Redesigning a nanobody against an Alcaligenaceae transcriptional regulator

The surface this nanobody covers, on a transcriptional regulator from Alcaligenaceae, is mostly helical, with a hydrophobic patch bordered by loops and charged side chains.

Target: MEKLKLEALAAYVKAKRGRLTDLAKGLGVSDSYLSQMISGERPMDPTYCVAIEKLTKGKVPRASCRPLDGHVIWSKPVRAPRASMTSEASA

Starting nanobody: EVQLVESGGGLVQPGGSLRLSCTTSTSISRFNLMGWYRQAPGKQRELVASIFKAGVIVYADSMKGRFTISRDNARNTVFLEMNNLTTEDTAVYYCNAKRLTRSDEEYDYWGQGTQVTVSS

The two are predicted to dock like this:
Amino acid sequence: MEKLKLEALAAYVKAKRGRLTDLAKGLGVSDSYLSQMISGERPMDPTYCVAIEKLTKGKVPRASCRPLDGHVIWSKPVRAPRASMTSEASA
Amino acid sequence: EVQLVESGGGLVQPGGSLRLSCTTSTSISRFNLMGWYRQAPGKQRELVASIFKAGVIVYADSMKGRFTISRDNARNTVFLEMNNLTTEDTAVYYCNAKRLTRSDEEYDYWGQGTQVTVSS
Repeated sequence: MEKLKLEALAAYVKAKRGRLTDLAKGLGVSDSYLSQMISGERPMDPTYCVAIEKLTKGKVPRASCRPLDGHVIWSKPVRAPRASMTSEASA
Repeated sequence: EVQLVESGGGLVQPGGSLRLSCTTSTSISRFNLMGWYRQAPGKQRELVASIFKAGVIVYADSMKGRFTISRDNARNTVFLEMNNLTTEDTAVYYCNAKRLTRSDEEYDYWGQGTQVTVSS
């Protein structure tokens, strides 16, 4: 079974030496543990996704760490309709 | 053998406040993550708040602004300060700690839970 690589996080850690180690330290995991989550060999818990977004100052969005269900996990509750629940916009 | 003991639960009126404590039998520096979950009758257990070893704090979106997680490393204790409580906050609150071994094995530890009841 193919593993689902977390492309945004992978690109972030590749872009600058030491980023993997810094993130792993912030999460309290080994570099290997974090690498396994990036490669898809180990599942990424939603709590780690939120922490990664904070640690990267938004450069790695939490939903990108769970590409299959992140939009469900962090969707806003549905209420009475309001003007513009704006959908994502491509830049 | 790791033990987590919650305290501070009880009955409180809507709009009230409670402070939960979770004391561990070992140094909290051994855990990569500690936090609070809750489970209301008929619902799944859900995250309330977590604090990572290095100090990153995560809250579930529904808790924003009302709950504060903190810790005291010297007393091996993690706290949850809950303000402006509503009946929807009624649940059993569980302390959780996660330890990661050198071989990347995860161990989860859970307390027995403390009941929080918000009722007029």

Numbering is sequential along each chain, with no antibody scheme applied. All structures are computed, and calculation, rather than experiment, decides whether a mutation helps, hurts or leaves binding unchanged.

Initially, the nanobody's CDR2 lies across target Leu27, Thr47, Tyr48, Val50, Ala51 and Leu55. CDR1 meets target Gly28, Thr47 and Tyr48, while CDR3 reaches Val29, Ser30 and Tyr33. Each round mutates the incumbent, the best design so far, and is compared with it.

Round 1. V56Y/L100S ranks far worse than the starting design. Binder Val56 in CDR2 rests on target Ala51 and Leu55, and binder Leu100 in CDR3 on target Val29 and Tyr33. The variant has no reliable pose, so we can only suspect that tyrosine crowds one hydrophobic contact or serine gives up the other.

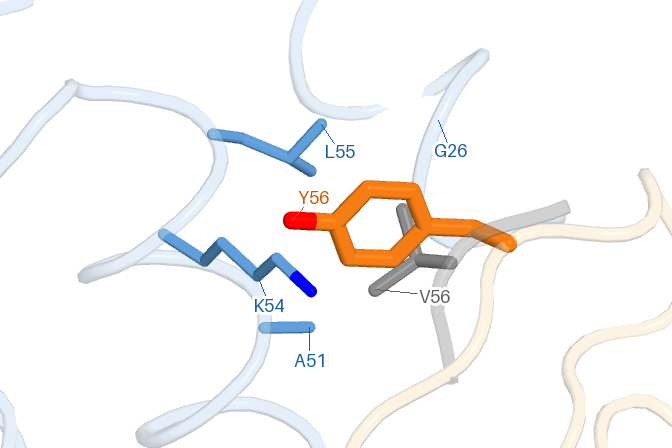
V56Y near target Ala51, Lys54 and Leu55, with the old side chain gray, the new one orange and target residues blue. The close-ups each come from a single predicted structure, whose polar contacts are dashed; the text goes by what most predictions agree on, which may be fewer bonds.

Round 2. With F52L/V58I/E106Y, the modelled interaction gets weaker. Binder Phe52 in CDR2 spans target Leu27, Thr47, Tyr48 and Ala51, whereas leucine reaches only Leu27 and Tyr48. Binder Ile58 keeps valine's contacts, but Tyr106 in CDR3 merely grazes target Tyr33, to which glutamate hydrogen-bonded. The pose shifts, and either loss could be responsible.

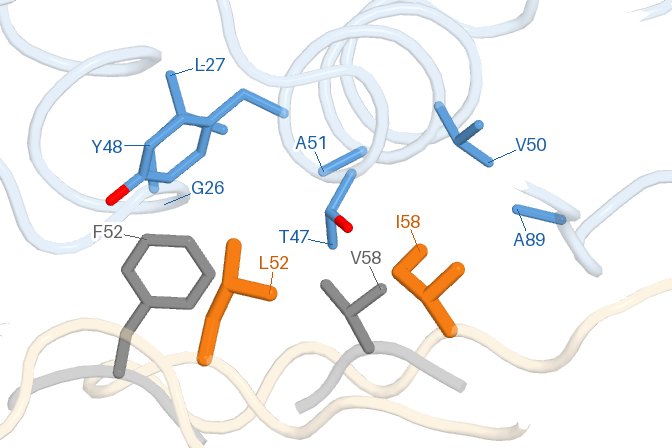
F52L and V58I with target Leu27, Thr47, Tyr48, Val50 and Ala51.

Round 3. V56L/V58I/D108N is predicted to boost binding and becomes the incumbent. In a shifted pose, binder Leu56 adds target Lys54 to its contacts with Ala51 and Leu55. Binder Ile58 keeps target Val50 and Ala51 and trades Thr47 for Lys54, while binder position 108 stays off the target. The slightly larger aliphatic side chains plausibly cover this helix better, lysine's hydrocarbon stem included.

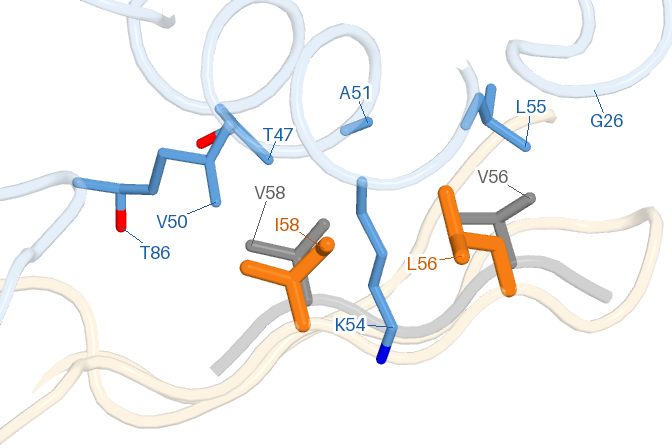
V56L and V58I beside target Val50, Ala51, Lys54 and Leu55.

Round 4. N32D/F52V/A54Y is predicted to destabilize the complex severely, and no trustworthy pose emerges. In the incumbent, binder Asn32 in CDR1 hydrogen-bonds to the target's Leu27 backbone and Tyr48, and binder Ala54 only brushes target Lys25 and Gly26. Aspartate lacks asparagine's side-chain donor, valine is much smaller than Phe52, and tyrosine may not fit; any of these could matter.

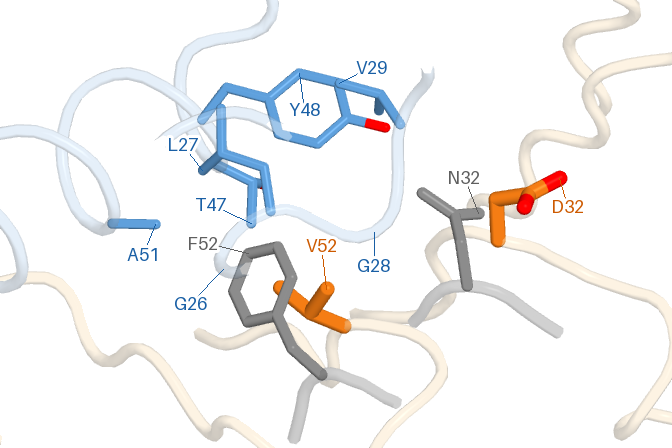
F52V and N32D near target Leu27, Gly28, Thr47 and Tyr48.

Round 5. L56R/E106S ranks much worse and cannot be placed with confidence. Arginine would put a positive charge where binder Leu56 touches target Ala51, Leu55 and the likewise positive Lys54. Serine is probably too short to keep binder Glu106's hydrogen bond, made in the incumbent to target Tyr48.

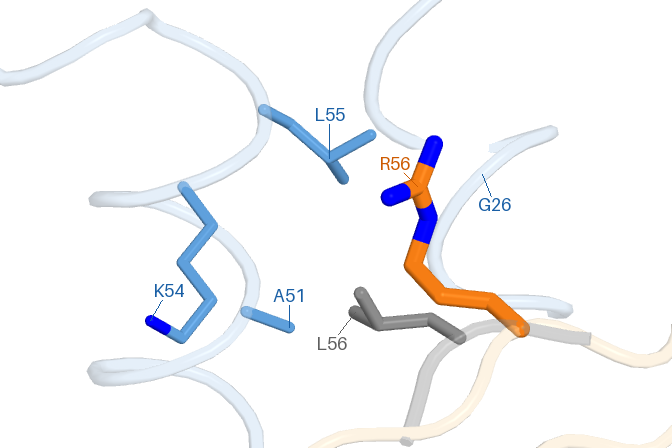
L56R with target Ala51, Lys54 and Leu55.

Round 6. F52Y/L56I/L100F is predicted to be very damaging. The changes look conservative, but all fall on the binder's hydrophobic contacts: a hydroxyl at 52, earlier branching at 56, and a ring at 100 opposite target Val29 and Tyr33. Shape may matter as much as hydrophobicity, though without a dependable pose the cause stays open.

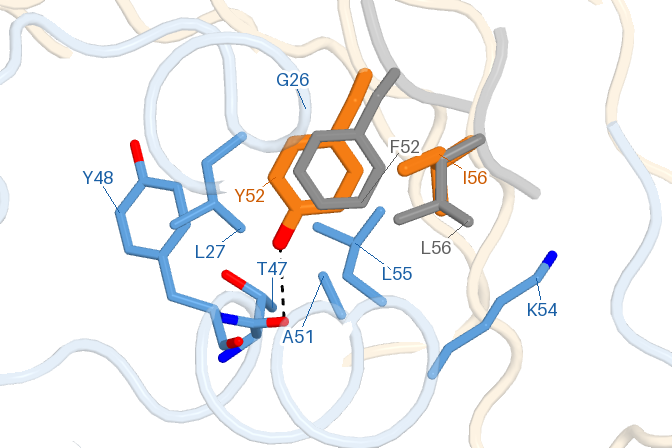
F52Y and L56I among target Leu27, Tyr48, Ala51 and Leu55.

Round 7. The modelled interaction gets far weaker with S50Y/F52M. Binder Ser50 in CDR2 hardly reaches target Thr47, whereas tyrosine lies against it and hydrogen-bonds to its backbone. However, binder Met52 loses Thr47, the pose moves, and binder Asn32 slips off target Gly28. The new hydrogen bond apparently cannot offset the disturbed fit.

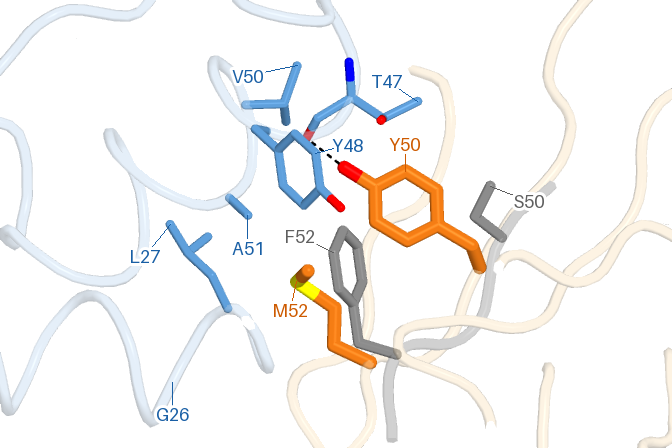
S50Y and F52M around target Leu27, Thr47, Tyr48 and Ala51.

Round 8. L56G/D104Y is predicted to diminish binding sharply, leaving no credible pose. Glycine removes the binder side chain covering target Ala51, Lys54 and Leu55. Binder Asp104 in CDR3 hydrogen-bonds to target Ser30, leans on Tyr33 and makes a backbone hydrogen bond with Arg42, a polar niche that may be too tight for tyrosine.

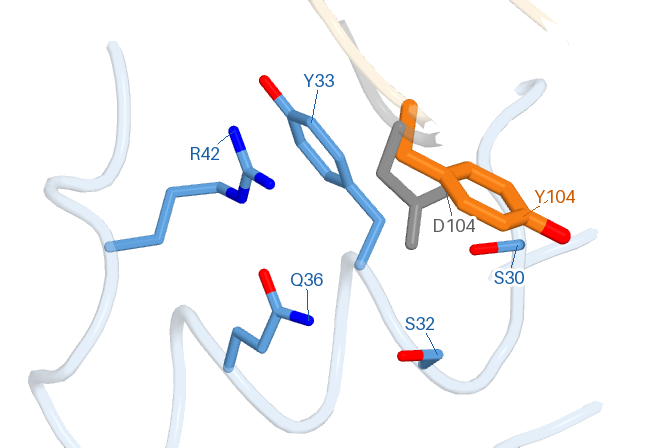
D104Y, laid onto the earlier design's pose, near target Ser30, Tyr33 and Arg42.

Round 9. F52Q/L56W/D104P ranks far below the incumbent, and its placement is uncertain. In the binder, glutamine puts a polar amide on the hydrophobic patch, tryptophan greatly enlarges position 56, and proline removes both the carboxylate and backbone NH at 104. Each is a plausible liability.

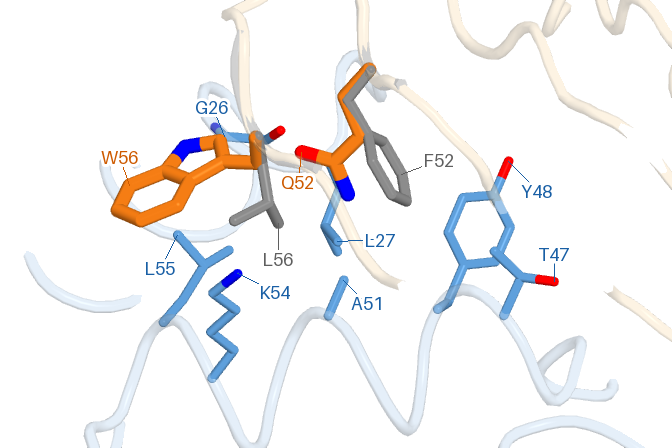
F52Q and L56W, laid onto the earlier design's pose, with target Leu27, Tyr48, Ala51 and Leu55.

Round 10. I58L/D104N/E106I is predicted to destabilize the complex greatly. As the pose shifts, binder Leu58 loses target Lys54, and binder Ile106 rests on target Tyr33 instead of hydrogen-bonding to Tyr48. Yet binder Asn104 keeps aspartate's contacts and adds hydrogen bonds to target Ser32 and Gln36. The contacts alone hardly explain so large a drop; removing two negative charges near target Arg42 may contribute.

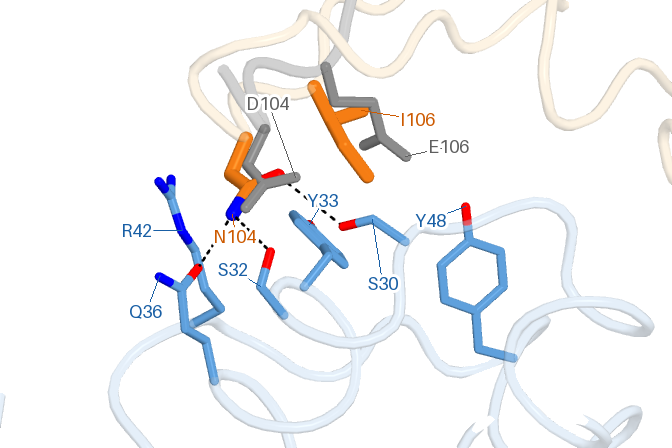
D104N and E106I with target Ser30, Ser32, Tyr33, Gln36, Arg42 and Tyr48.

Round 11. S50A/I58Q is predicted to be highly damaging. Binder Ala50, like serine, only skims target Thr47. Binder Gln58 retains target Val50 but loses Ala51 and Lys54, making a polar group on this hydrophobic stretch the likelier culprit.

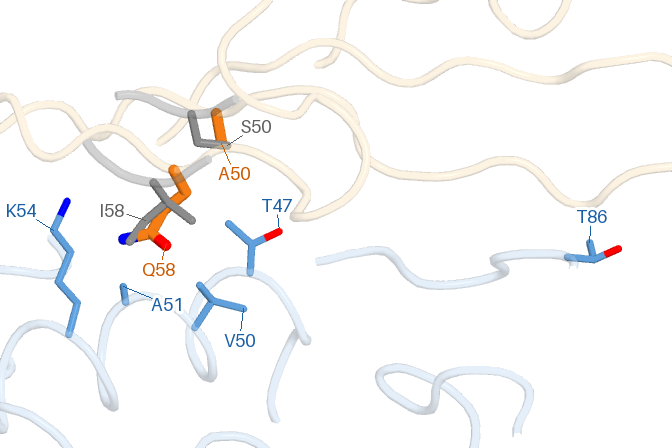
I58Q and S50A beside target Thr47, Val50, Ala51 and Lys54.

Round 12. L100V/S103G ranks better, and both mutations are carried forward. Binder Val100 touches target Val29 and Tyr33 just as leucine did, binder position 103 has no lasting contact before or after, and binder Glu106 loses its hydrogen bond to target Tyr48. The contacts do not explain the gain; perhaps CDR3 settles more easily with a smaller side chain and a flexible glycine.

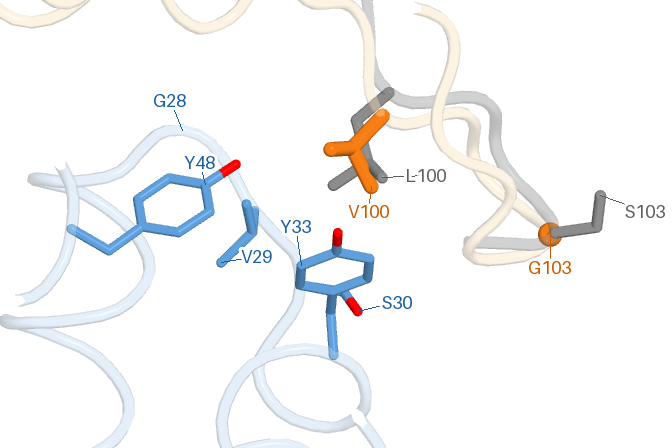
L100V and S103G near target Val29, Ser30 and Tyr33.

Round 13. F52L/L56I/I58A is predicted to diminish binding. Binder Leu52 loses target Leu27 and Ala51, binder Ile56 loses Leu55, and binder Ala58 gains Thr47 but loses Ala51 and Lys54. The pose shifts and CDR1 rearranges, with binder Asn32 exchanging its hydrogen bonds for one to the target's Gly28 backbone. Thinner coverage of the hydrophobic patch is the probable cost.

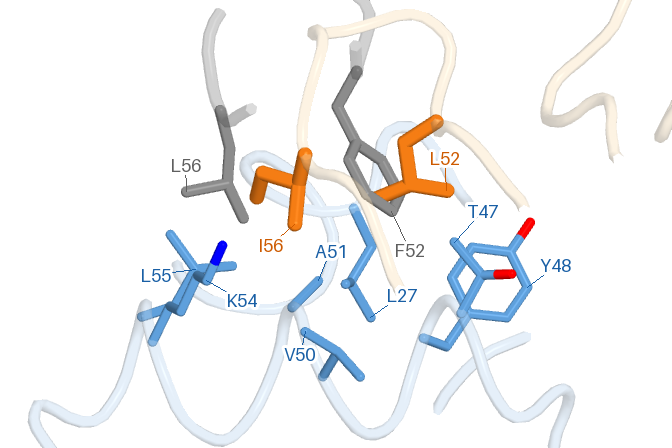
F52L and L56I with target Leu27, Tyr48, Ala51 and Leu55.

Round 14. L33A/K53R/E105I is predicted to stabilize the complex and becomes the incumbent. Binder Arg53 in CDR2 hydrogen-bonds to the target's Gly28 backbone, where lysine made no persistent contact; binder position 105 stays clear of the target. Binder Ala33 in CDR1 gives up leucine's contact with target Thr47, but binder Tyr37 now hydrogen-bonds to that threonine, and binder Ile58 and Lys98 close against it. Both the new arginine bond and the room left by alanine may help.

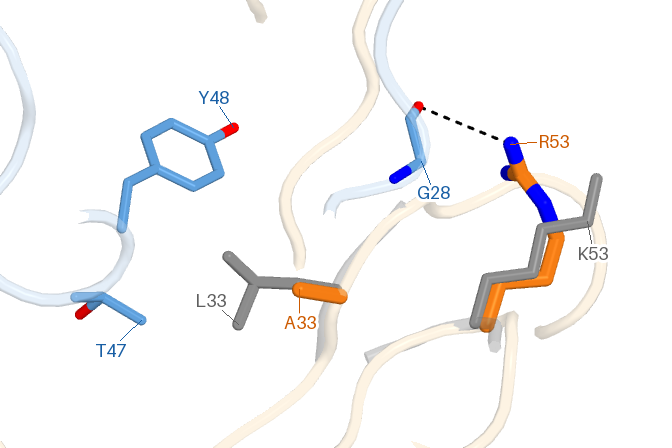
L33A and K53R near target Gly28, Thr47 and Tyr48.

Round 15. The modelled interaction weakens with R53T/L56V/T101D. Binder Thr53 loses the bond to target Gly28, binder Val56 holds only target Leu55, and binder position 101 remains out of contact. Binder Lys98 also lifts off target Thr47 and Tyr48, although binder Ala54 gains Gly26. This suggests that reach matters at 53, 56 or both.

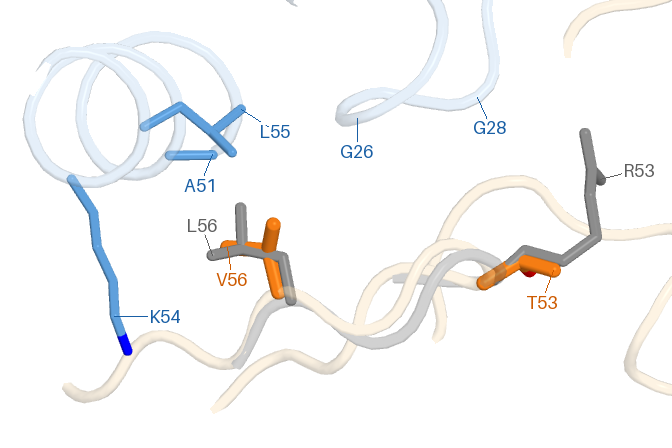
L56V and R53T beside target Gly28, Ala51, Lys54 and Leu55.

Round 16. F52Y/K98Y/V100W ranks far worse, with no convincing pose. Binder Lys98 in CDR3 lies along target Thr47 and Tyr48 and forms a salt bridge with Asp45, which tyrosine cannot reproduce. The larger side chains at binder positions 52 and 100 may also crowd the interface.

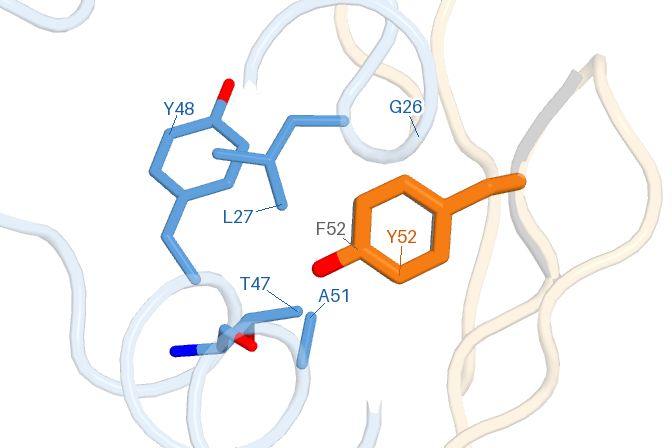
F52Y, laid onto the earlier design's pose, with target Leu27, Thr47, Tyr48 and Ala51.

The best design is the one from round 14, carrying L33A/K53R/V56L/V58I/L100V/S103G/E105I/D108N. It ranks far better than the start, and its interface is predicted with confidence.

Final nanobody: EVQLVESGGGLVQPGGSLRLSCTTSTSISRFNAMGWYRQAPGKQRELVASIFRAGLIIYADSMKGRFTISRDNARNTVFLEMNNLTTEDTAVYYCNAKRVTRGDIEYNYWGQGTQVTVSS

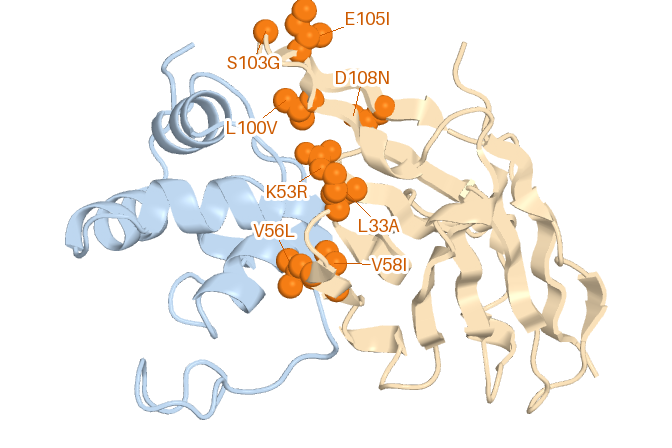
The final complex, with the target pale blue, the binder pale orange and side chains that differ from the start as orange spheres.

Mutations always came in groups, so individual preferences are inferred. The predictions favor a closely fitted hydrophobic CDR2: Phe52 over target Leu27, Thr47, Tyr48 and Ala51, with Leu56 and Ile58 covering the helix from Thr47 to Leu55. In CDR3 they favor a compact aliphatic residue such as Val100 against target Val29 and Tyr33.

Around that core they favor polar partners. Binder Asn32 and Arg53 hydrogen-bond to the target backbone at Leu27 and Gly28, and binder Tyr37 to target Thr47, with a small residue at binder position 33. Binder Asp104 engages target Ser30, Ser32, Gln36 and Arg42, while binder Glu106 bonds to both Tyr33 and Tyr48 despite the nearby like charge of Asp45. Binder Lys98 and Asp61 form salt bridges with target Asp45 and Arg62, respectively.

The predictions argue against replacing binder Phe52, Asp104 or Glu106, putting aromatics at binder positions 56 or 100, and placing polar or very small side chains at 56 or 58. Every variant with such a change ranks worse.